The target is the head-to-tail stopper from Tankvirus, or possibly one domain of it.

Target sequence: MSTEVPVFPRDGLLGPIEVESVPKVVSAMALTEETADQVIAWIEGVRGLGAACRNSHNVGGNWVEQGIYVPAMPPLKEGQEHTPYSSGIVPAAFGQWIIRGIEDEFYPCDVEVFAKSYRGRSGS

Starting minibinder: GYLEAVLATGKRARRLAKAGRDGEAIAAAEEVIRQVKEARRHPEAMADLPEQEVNYNLSRDRHLSEKLIERLRQ

Predicted structure:
């Protein structure tokens, strides 16, 4: 397997290239109604208090929780202005996996996609 | 508007907590939670803003206020 990183073209596109991802060990938590507080605490432990929160709304007089909000972009670098868009806040639904990316972004992944893309590791 | 009031009250609650005025901080945080509930009953009052931005900000400030109350009551 080549360890060379393809050079980003400056002046032109050479067309699509085939690449292979570098395998990475990441962490994931299943997001359910029962795990939501634990998932939020996990994200807040990495990104800070308020980085994730429950997403709920009222339906016919009953509060219904749809999932949580997660920060799907890497942490802001020093000097960057904070906005919801700079953090990449996205809704994650109950029944999805939440993956902690290598840059500490947190993003939802459907169960079927996760099953095709990830496997467990011994001792996890 | 509603969102501005929620944000201002949340900042006041955190400022009070930092000053060691825990009872007042809890009362302000409880006011945030009430303000969020009231804001959600009037979505038309915030129709000029993207729906996800409104819902995210209300959800976040409620969360922060709940955590503040939890911390100060320990």
């Amino acid at each position: 397997m080549s360890t060379e990183v393809p050079v980003f073209p400056r002046d032109g596109l050479l067309g699509p290239i085939e690449v292979e991802s570098v395998p990475k060990v990441v962490s994931a938590m299943a997001l359910t109604e029962e795990t939501a507080d634990q998932v939020i605490a996990w994200i807040e432990g990495v990104r800070g208090l308020g980085a994730a929160c429950r997403n709920s709304h009222n339906v016919g007089g009953n509060w219904v929780e749809q999932g949580i909000y997660v920060p799907a972009m890497p942490p802001l670098k020093e000097g960057q202005e904070h906005t919801p868009y700079s953090s990449g806040i996205v809704p994650a639904a109950f029944g999805q996996w939440i993956i902690r990316g290598i840059e500490d972004e947190f993003y939802p992944c459907d169960v079927e996609v996760f099953a095709k893309s990830y496997r467990g590791r011994s001792g996890s | 508007g509603y969102l501005e009031a929620v944000l201002a009250t949340g900042k006041r609650a955190r400022r009070l907590a930092k000053a060691g005025r825990d009872g007042e901080a809890i009362a302000a945080a409880e006011e945030v939670i009430r303000q969020v509930k009231e804001a959600r009953r009037h979505p038309e009052a915030m129709a000029d803003l993207p729906e996800q931005e409104v819902n995210y900000n209300l959800s976040r400030d409620r969360h922060l206020s709940e955590k503040l109350i939890e911390r100060l009551r320990q």

All structures and binding outcomes here are computed predictions rather than measurements.

## Trial 1

Q: What does N55Y do in the binder's third helix?

A: Predicted binding is reduced. The binder's Asn55 only grazes the target's Asn55, Ser56 and Tyr69, and with tyrosine the complex cannot be modelled reliably. The ring may be too bulky here.

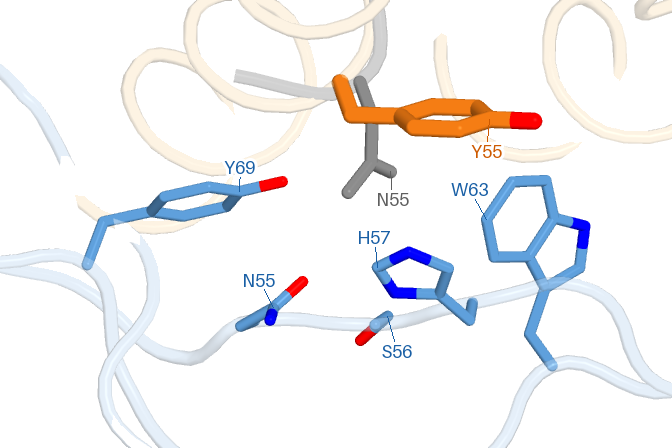
N55Y near target Ser56, Trp63 and Tyr69, with the old side chain gray, the new one orange and the target's residues blue. Here and below, any dashes link polar atoms that lie close in one sampled model; the text counts only contacts that most of the models share.

## Trial 2

Q: How do R60P and K67R, both in helix 3, fare together?

A: The variant is predicted to bind far more weakly and has no dependable placement. Arg60 hydrogen-bonds to the backbone of target Gly50, while Lys67 rests on target Leu49. Proline cannot make that bond and tends to disrupt helices, making it the likelier cause, though neither substitution is isolated.

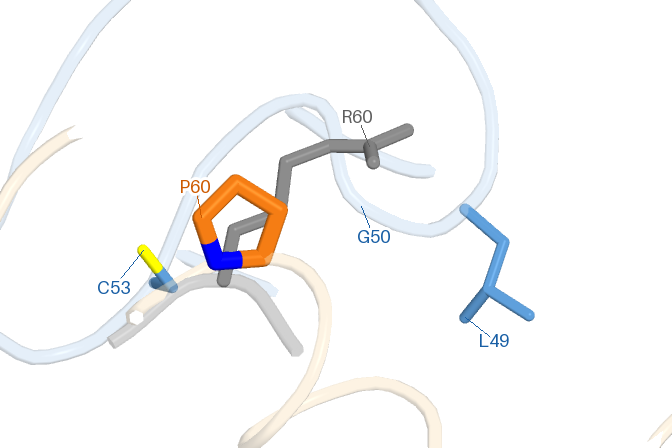
R60P, overlaid on the earlier design's pose, with target Leu49, Gly50 and Cys53.

## Trial 3

Q: What follows from S59H in helix 3?

A: The predicted effect is negative. Ser59 lies lightly against the target's Cys53 to Ser56 stretch and Tyr69. Histidine leaves the binding mode uncertain, perhaps because its ring crowds this space.

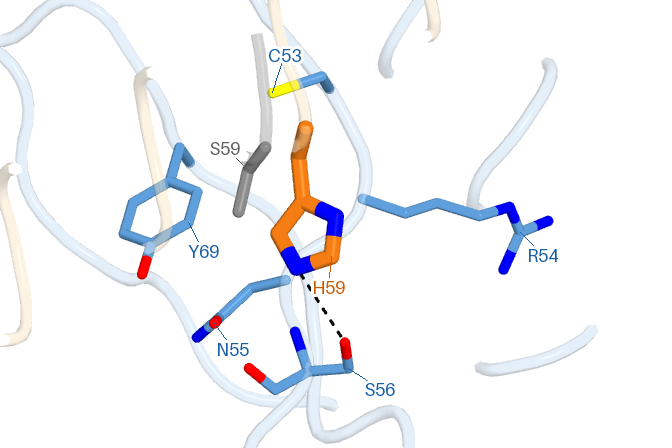
S59H beside target Cys53, Arg54, Ser56 and Tyr69.

## Trial 4

Q: How does K67Y, late in helix 3, affect the design?

A: It is predicted to destabilize the complex. Lysine's flexible carbon chain can lie against target Leu49 while its charge stays in water. A rigid ring may fit less well, although the variant's placement is too uncertain to tell.

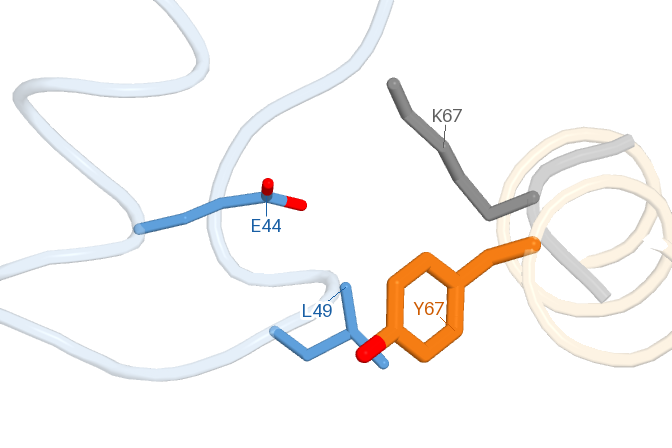
K67Y near target Glu44 and Leu49.

## Trial 5

Q: And K67N at the same position?

A: Predicted binding is reduced, again without a trustworthy model. Asparagine is short and polar, a poor partner for target Leu49. Like tyrosine, it also removes a positive charge near target Glu44, which could contribute to both results.

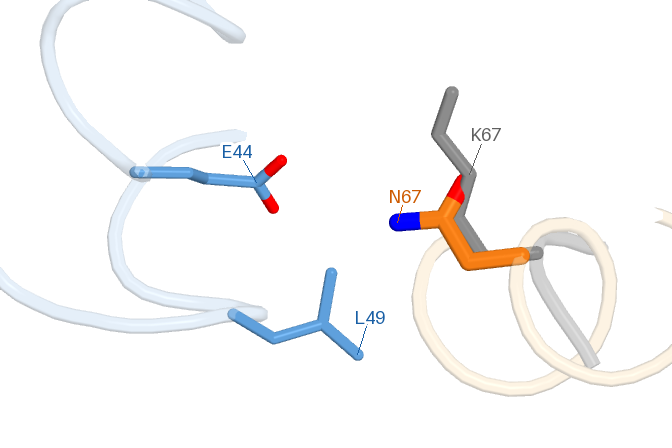
K67N with target Glu44 and Leu49.

## Trial 6

Q: What happens with E53L and S59N in helix 3?

A: The variant is predicted to bind more weakly, and its position on the target is unresolved. Glu53 has no lasting target contact, whereas Ser59 sits close to the target's Cys53 to Ser56 stretch. Crowding at 59 would echo the histidine result, but Leu53 may also matter.

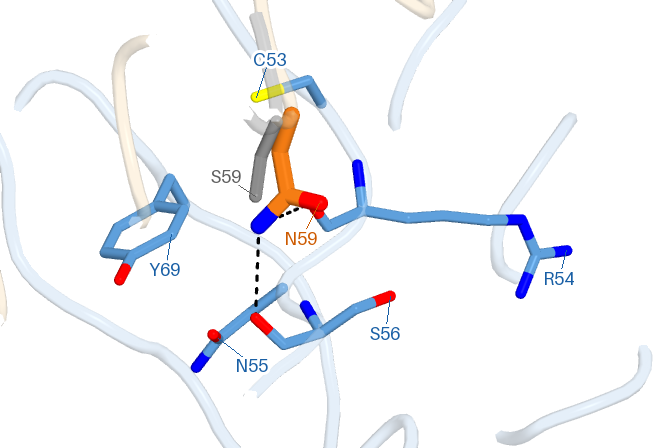
S59N beside target Cys53, Arg54, Ser56 and Tyr69.

## Trial 7

Q: What is the effect of R60G with R62E, also in helix 3?

A: The predicted effect is strongly negative, and no reliable complex emerges. Arg60 hydrogen-bonds to the target's Gly50 backbone, and Arg62 to target Ser56. Glycine removes one donor and may loosen the helix, while glutamate removes the other and reverses its charge. Their shares of the loss cannot be separated.

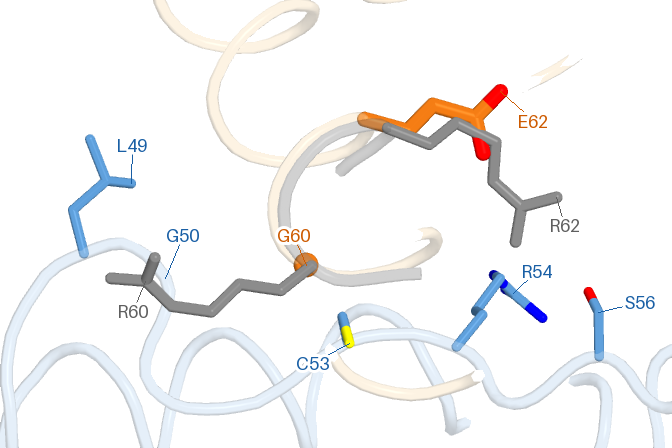
R60G and R62E near target Gly50, Cys53, Arg54 and Ser56.

## Trial 8

Q: What does Y56W do in the middle of helix 3?

A: It is predicted to stabilize the complex. Tyr56 sits against the target's Tyr69, Pro84 and Ile89. Tryptophan keeps Tyr69 and Ile89 and, in this model, meets Cys53 in place of Pro84. Its broader ring probably covers this largely nonpolar patch better. Y56W enters the working design.

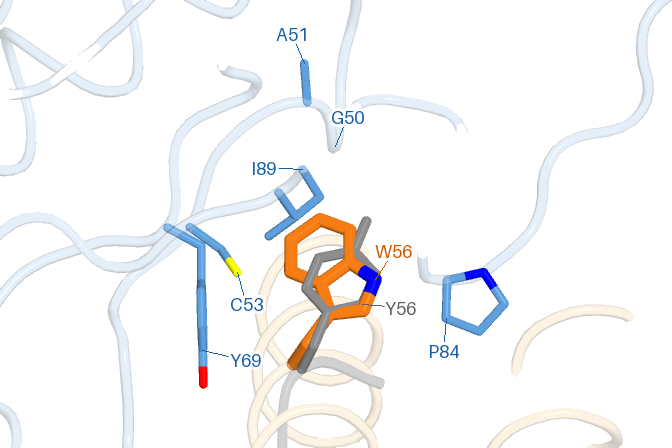
Y56W among target Cys53, Tyr69, Pro84 and Ile89.

## Trial 9

Q: How does Q52L, one helical turn earlier, fare?

A: Predicted binding is improved, and Q52L is kept. Gln52, which hydrogen-bonds to target Tyr69 in the starting design, by now simply leans on it. Leucine keeps that contact with a nonpolar side chain that plausibly suits the ring better. The binder's Ser59 also settles against Tyr69.

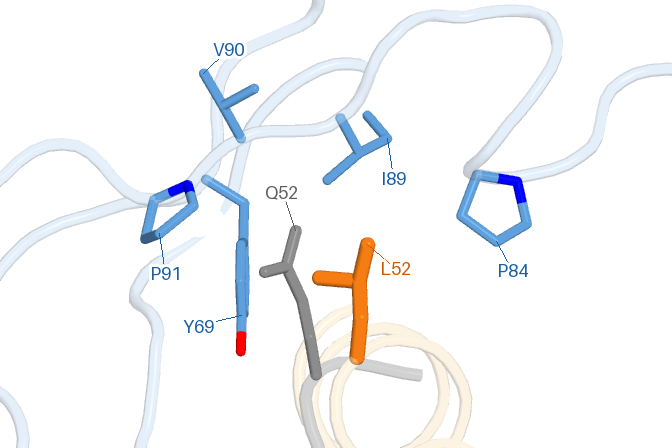
Q52L near target Tyr69, Pro84 and Ile89.

## Trial 10

Q: What comes of L64I in helix 3?

A: Predicted binding is essentially unchanged. Both isomers nestle against Leu49 and Gly50 in a target loop, suggesting that either shape supplies enough hydrophobic surface. The working design retains Leu64.

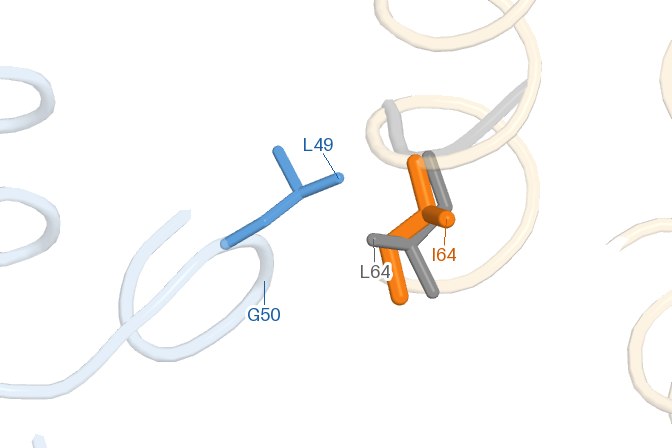
L64I against target Leu49 and Gly50.

## Trial 11

Q: What if K37E in helix 2 accompanies the reversion W56Y?

A: The pair is predicted to destabilize the complex. Position 37 stays clear of the target with either side chain. Tryptophan and tyrosine at 56 both now touch target Tyr69, Pro84 and Ile89, so the contacts alone do not explain the drop. It agrees with the earlier preference for the larger ring, although K37E may contribute.

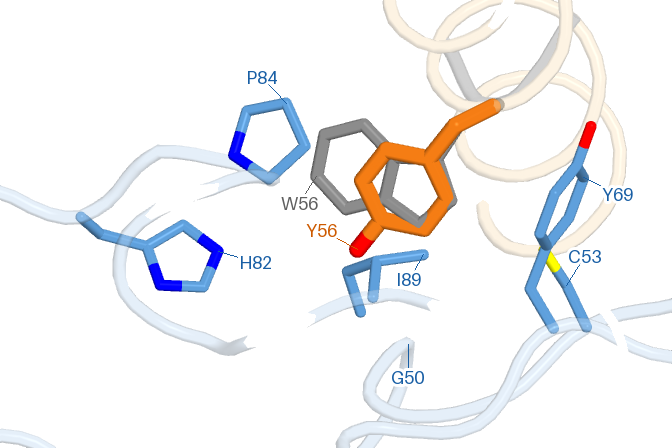
W56Y among target Tyr69, His82, Pro84 and Ile89.

## Trial 12

Q: How do N55A and S59N behave together in helix 3?

A: Predicted binding is reduced. The binder's Asn55 now lies on target Trp63, while alanine touches His57 and Tyr69 instead. Ser59 hydrogen-bonds to the target's Arg54 backbone and rests on Tyr69. Asn59 bonds to the backbone at Arg54 and Ser56 and presses against both, but leaves Tyr69. The added hydrogen bonding may not repay the rearranged packing, and either substitution could be responsible.

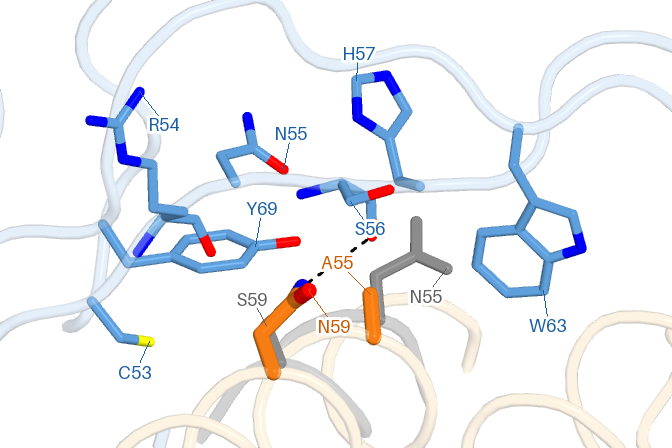
N55A and S59N near target Arg54, Ser56, His57, Trp63 and Tyr69.

## Trial 13

Q: What does L52N do in helix 3?

A: The variant is predicted to bind more weakly. Leu52 sits firmly on target Tyr69, which the shorter, polar asparagine only brushes. The binder's Trp56 also loses target Pro84. Since leucine outperforms both glutamine and asparagine, this site appears to favor nonpolar packing.

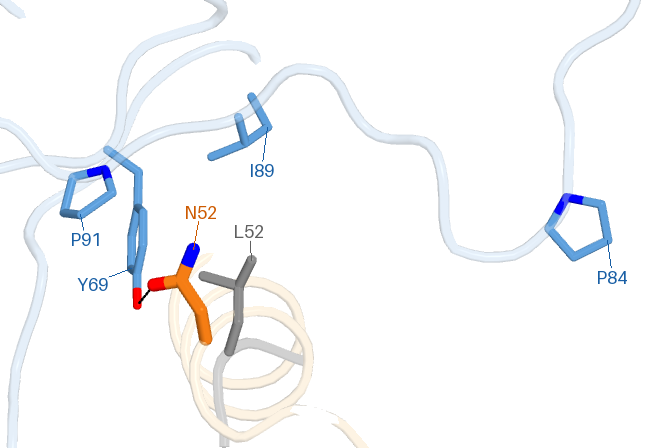
L52N near target Tyr69, Pro84 and Ile89.

## Trial 14

Q: What follows from R40Y in helix 2 with P50W in the loop before helix 3?

A: Predicted binding is greatly reduced, with no credible docking arrangement. Arg40 hydrogen-bonds to target Ser56 and lies along Trp63, with which it also forms a backbone hydrogen bond. Pro50 only skims target Tyr85 but may shape the binder's loop. Either loss could explain the result.

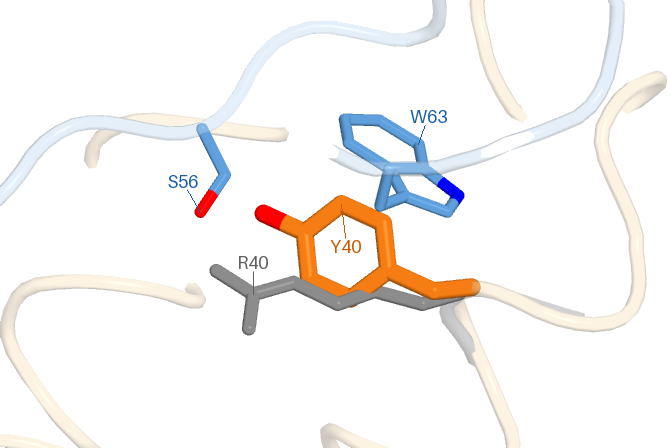
R40Y, overlaid on the earlier design's pose, with target Ser56 and Trp63.

## Trial 15

Q: How do D61E and L64I fare as a pair in helix 3?

A: The predicted effect is positive, and both join the working design. Position 61 has no persistent target contact before or after, and Ile64 meets target Leu49 and Gly50 as leucine does. The binder's Arg60 gains packing against Gly50. Because L64I alone is neutral, the gain probably comes from D61E or the combination, perhaps because glutamate favors helices more than aspartate does.

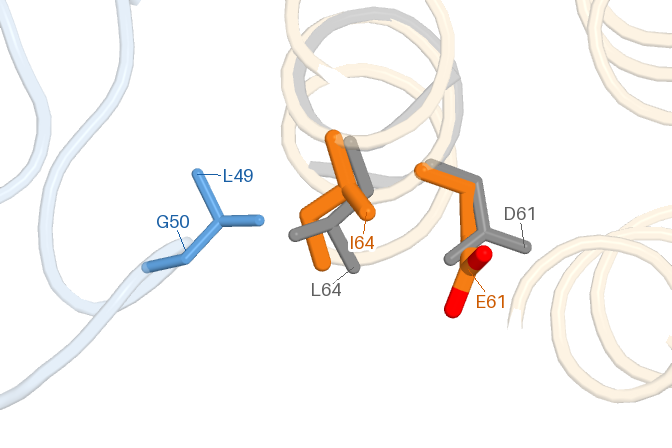
D61E and L64I, with target Leu49 and Gly50.

## Trial 16

Q: What does E30Q do in helix 2?

A: Predicted binding is about the same. Neither side chain engages the target, so removing this charge seems to matter little. Glu30 stays.

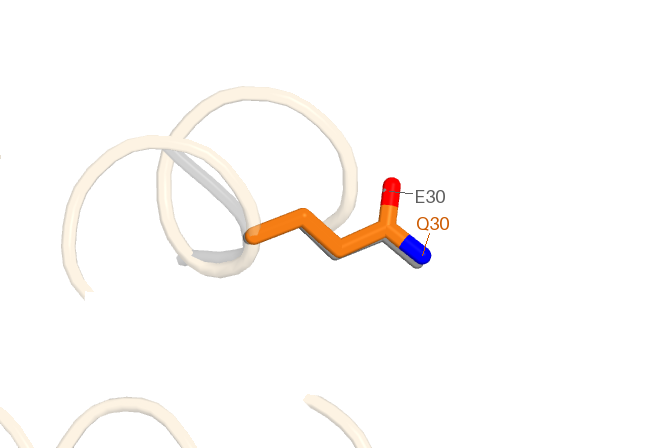
E30Q, with no target residue close enough to be drawn.

## Trial 17

Q: What is the result of S59A with I64W in helix 3?

A: This variant is predicted to bind more weakly. Ala59 keeps serine's contact with target Tyr69. Trp64 still covers target Leu49 and Gly50 and adds a hydrogen bond to the Leu49 backbone. However, the binder's Arg60 loses both its bond and its packing with Gly50, and its Asn55 leaves target His57. The bulky ring may displace its neighbors, though S59A cannot be excluded.

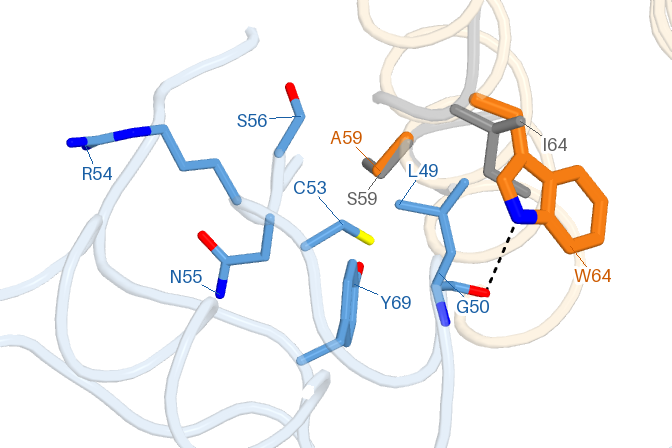
S59A and I64W near target Leu49, Gly50, Cys53 and Tyr69.

## Trial 18

Q: What happens with D48H in the loop before helix 3 and N57K in the helix itself?

A: The variant is predicted to bind more tightly, and both substitutions are carried forward. Neither position holds a target contact before or after, but the binder's Trp56 gains one with target His82. The effect may be indirect, through helix stability or a more positive charge, and cannot be assigned to either substitution.

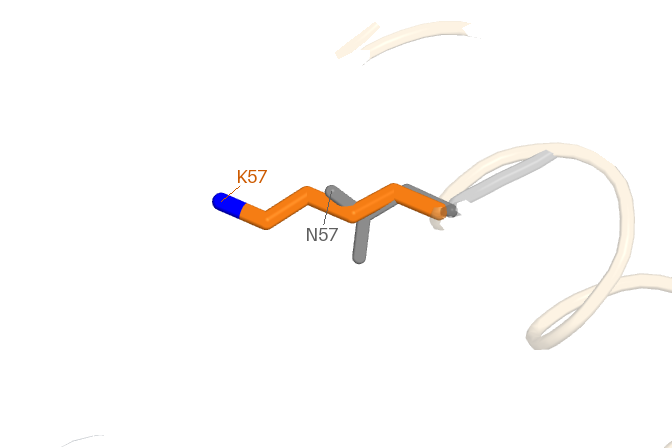
N57K, with no target residue near enough to be shown.

## Trial 19

Q: How does I64S in helix 3 affect the design?

A: It is predicted to destabilize the complex severely. Ile64 covers target Leu49 and Gly50, whereas serine gives up Leu49 and scarcely reaches Gly50. The binder's Arg60 also loses its hydrogen bond to the Gly50 backbone. A medium-sized hydrophobic side chain here seems to hold the helix against this loop.

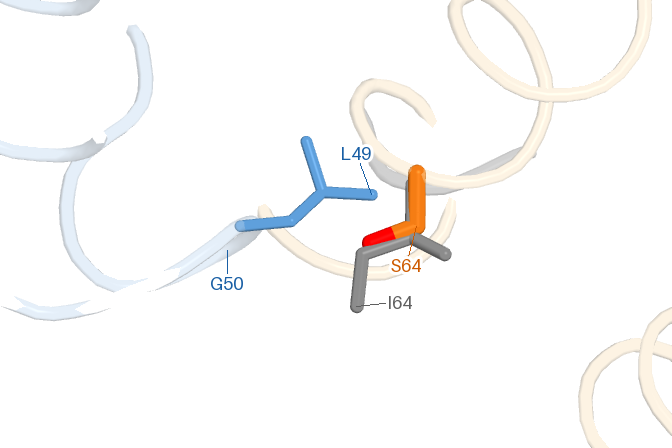
I64S beside target Leu49 and Gly50.

## The final design

The best design is the working design from trial 18, carrying D48H, Q52L, Y56W, N57K, D61E and L64I. It is predicted to bind far more tightly than the starting design, and its interface is modelled with confidence.

Final sequence: GYLEAVLATGKRARRLAKAGRDGEAIAAAEEVIRQVKEARRHPEAMAHLPELEVNWKLSRERHISEKLIERLRQ

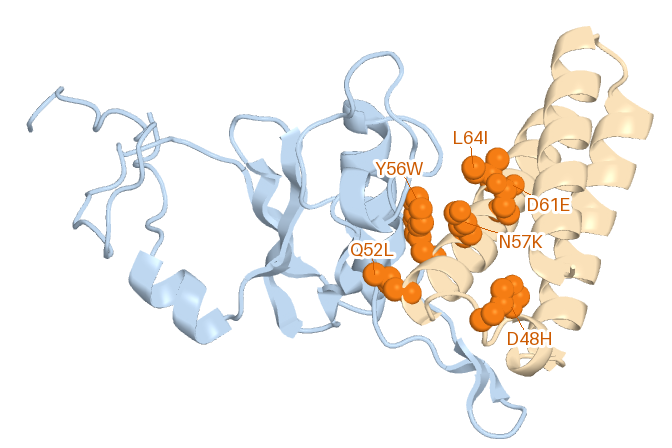
The whole final complex, with the target pale blue, the binder pale orange and side chains that differ from the start as orange spheres.

## What this target wants

The predictions favor a binder whose third helix covers two largely nonpolar patches. At the first, tryptophan at 56 spans the target's Tyr69, His82, Thr83, Pro84 and Ile89, and leucine at 52 lies on Tyr69 and Pro84. The binder's Glu53 also touches Pro84, and its small Ser59 fits against Tyr69. At the second, the target's Leu49 and Gly50 loop favors leucine or isoleucine at 64, with lysine at 67 alongside Leu49.

Between these patches, the binder's Arg60 hydrogen-bonds to the target's Gly50 backbone, and His63 bonds to target Glu44 while resting on Cys53. From helix 2, Arg40 lies on target Trp63. These appear worth keeping, although His63 is never varied and the arginines change only in paired substitutions.

The predictions disfavor bulky rings at binder positions 55 and 59, short polar side chains at 52 and 64, and tyrosine or asparagine at 67. Proline or glycine at 60 and tryptophan at 64 are also suspect, on evidence from pairs. An added hydrogen bond is no assurance of better predicted binding when existing packing is lost.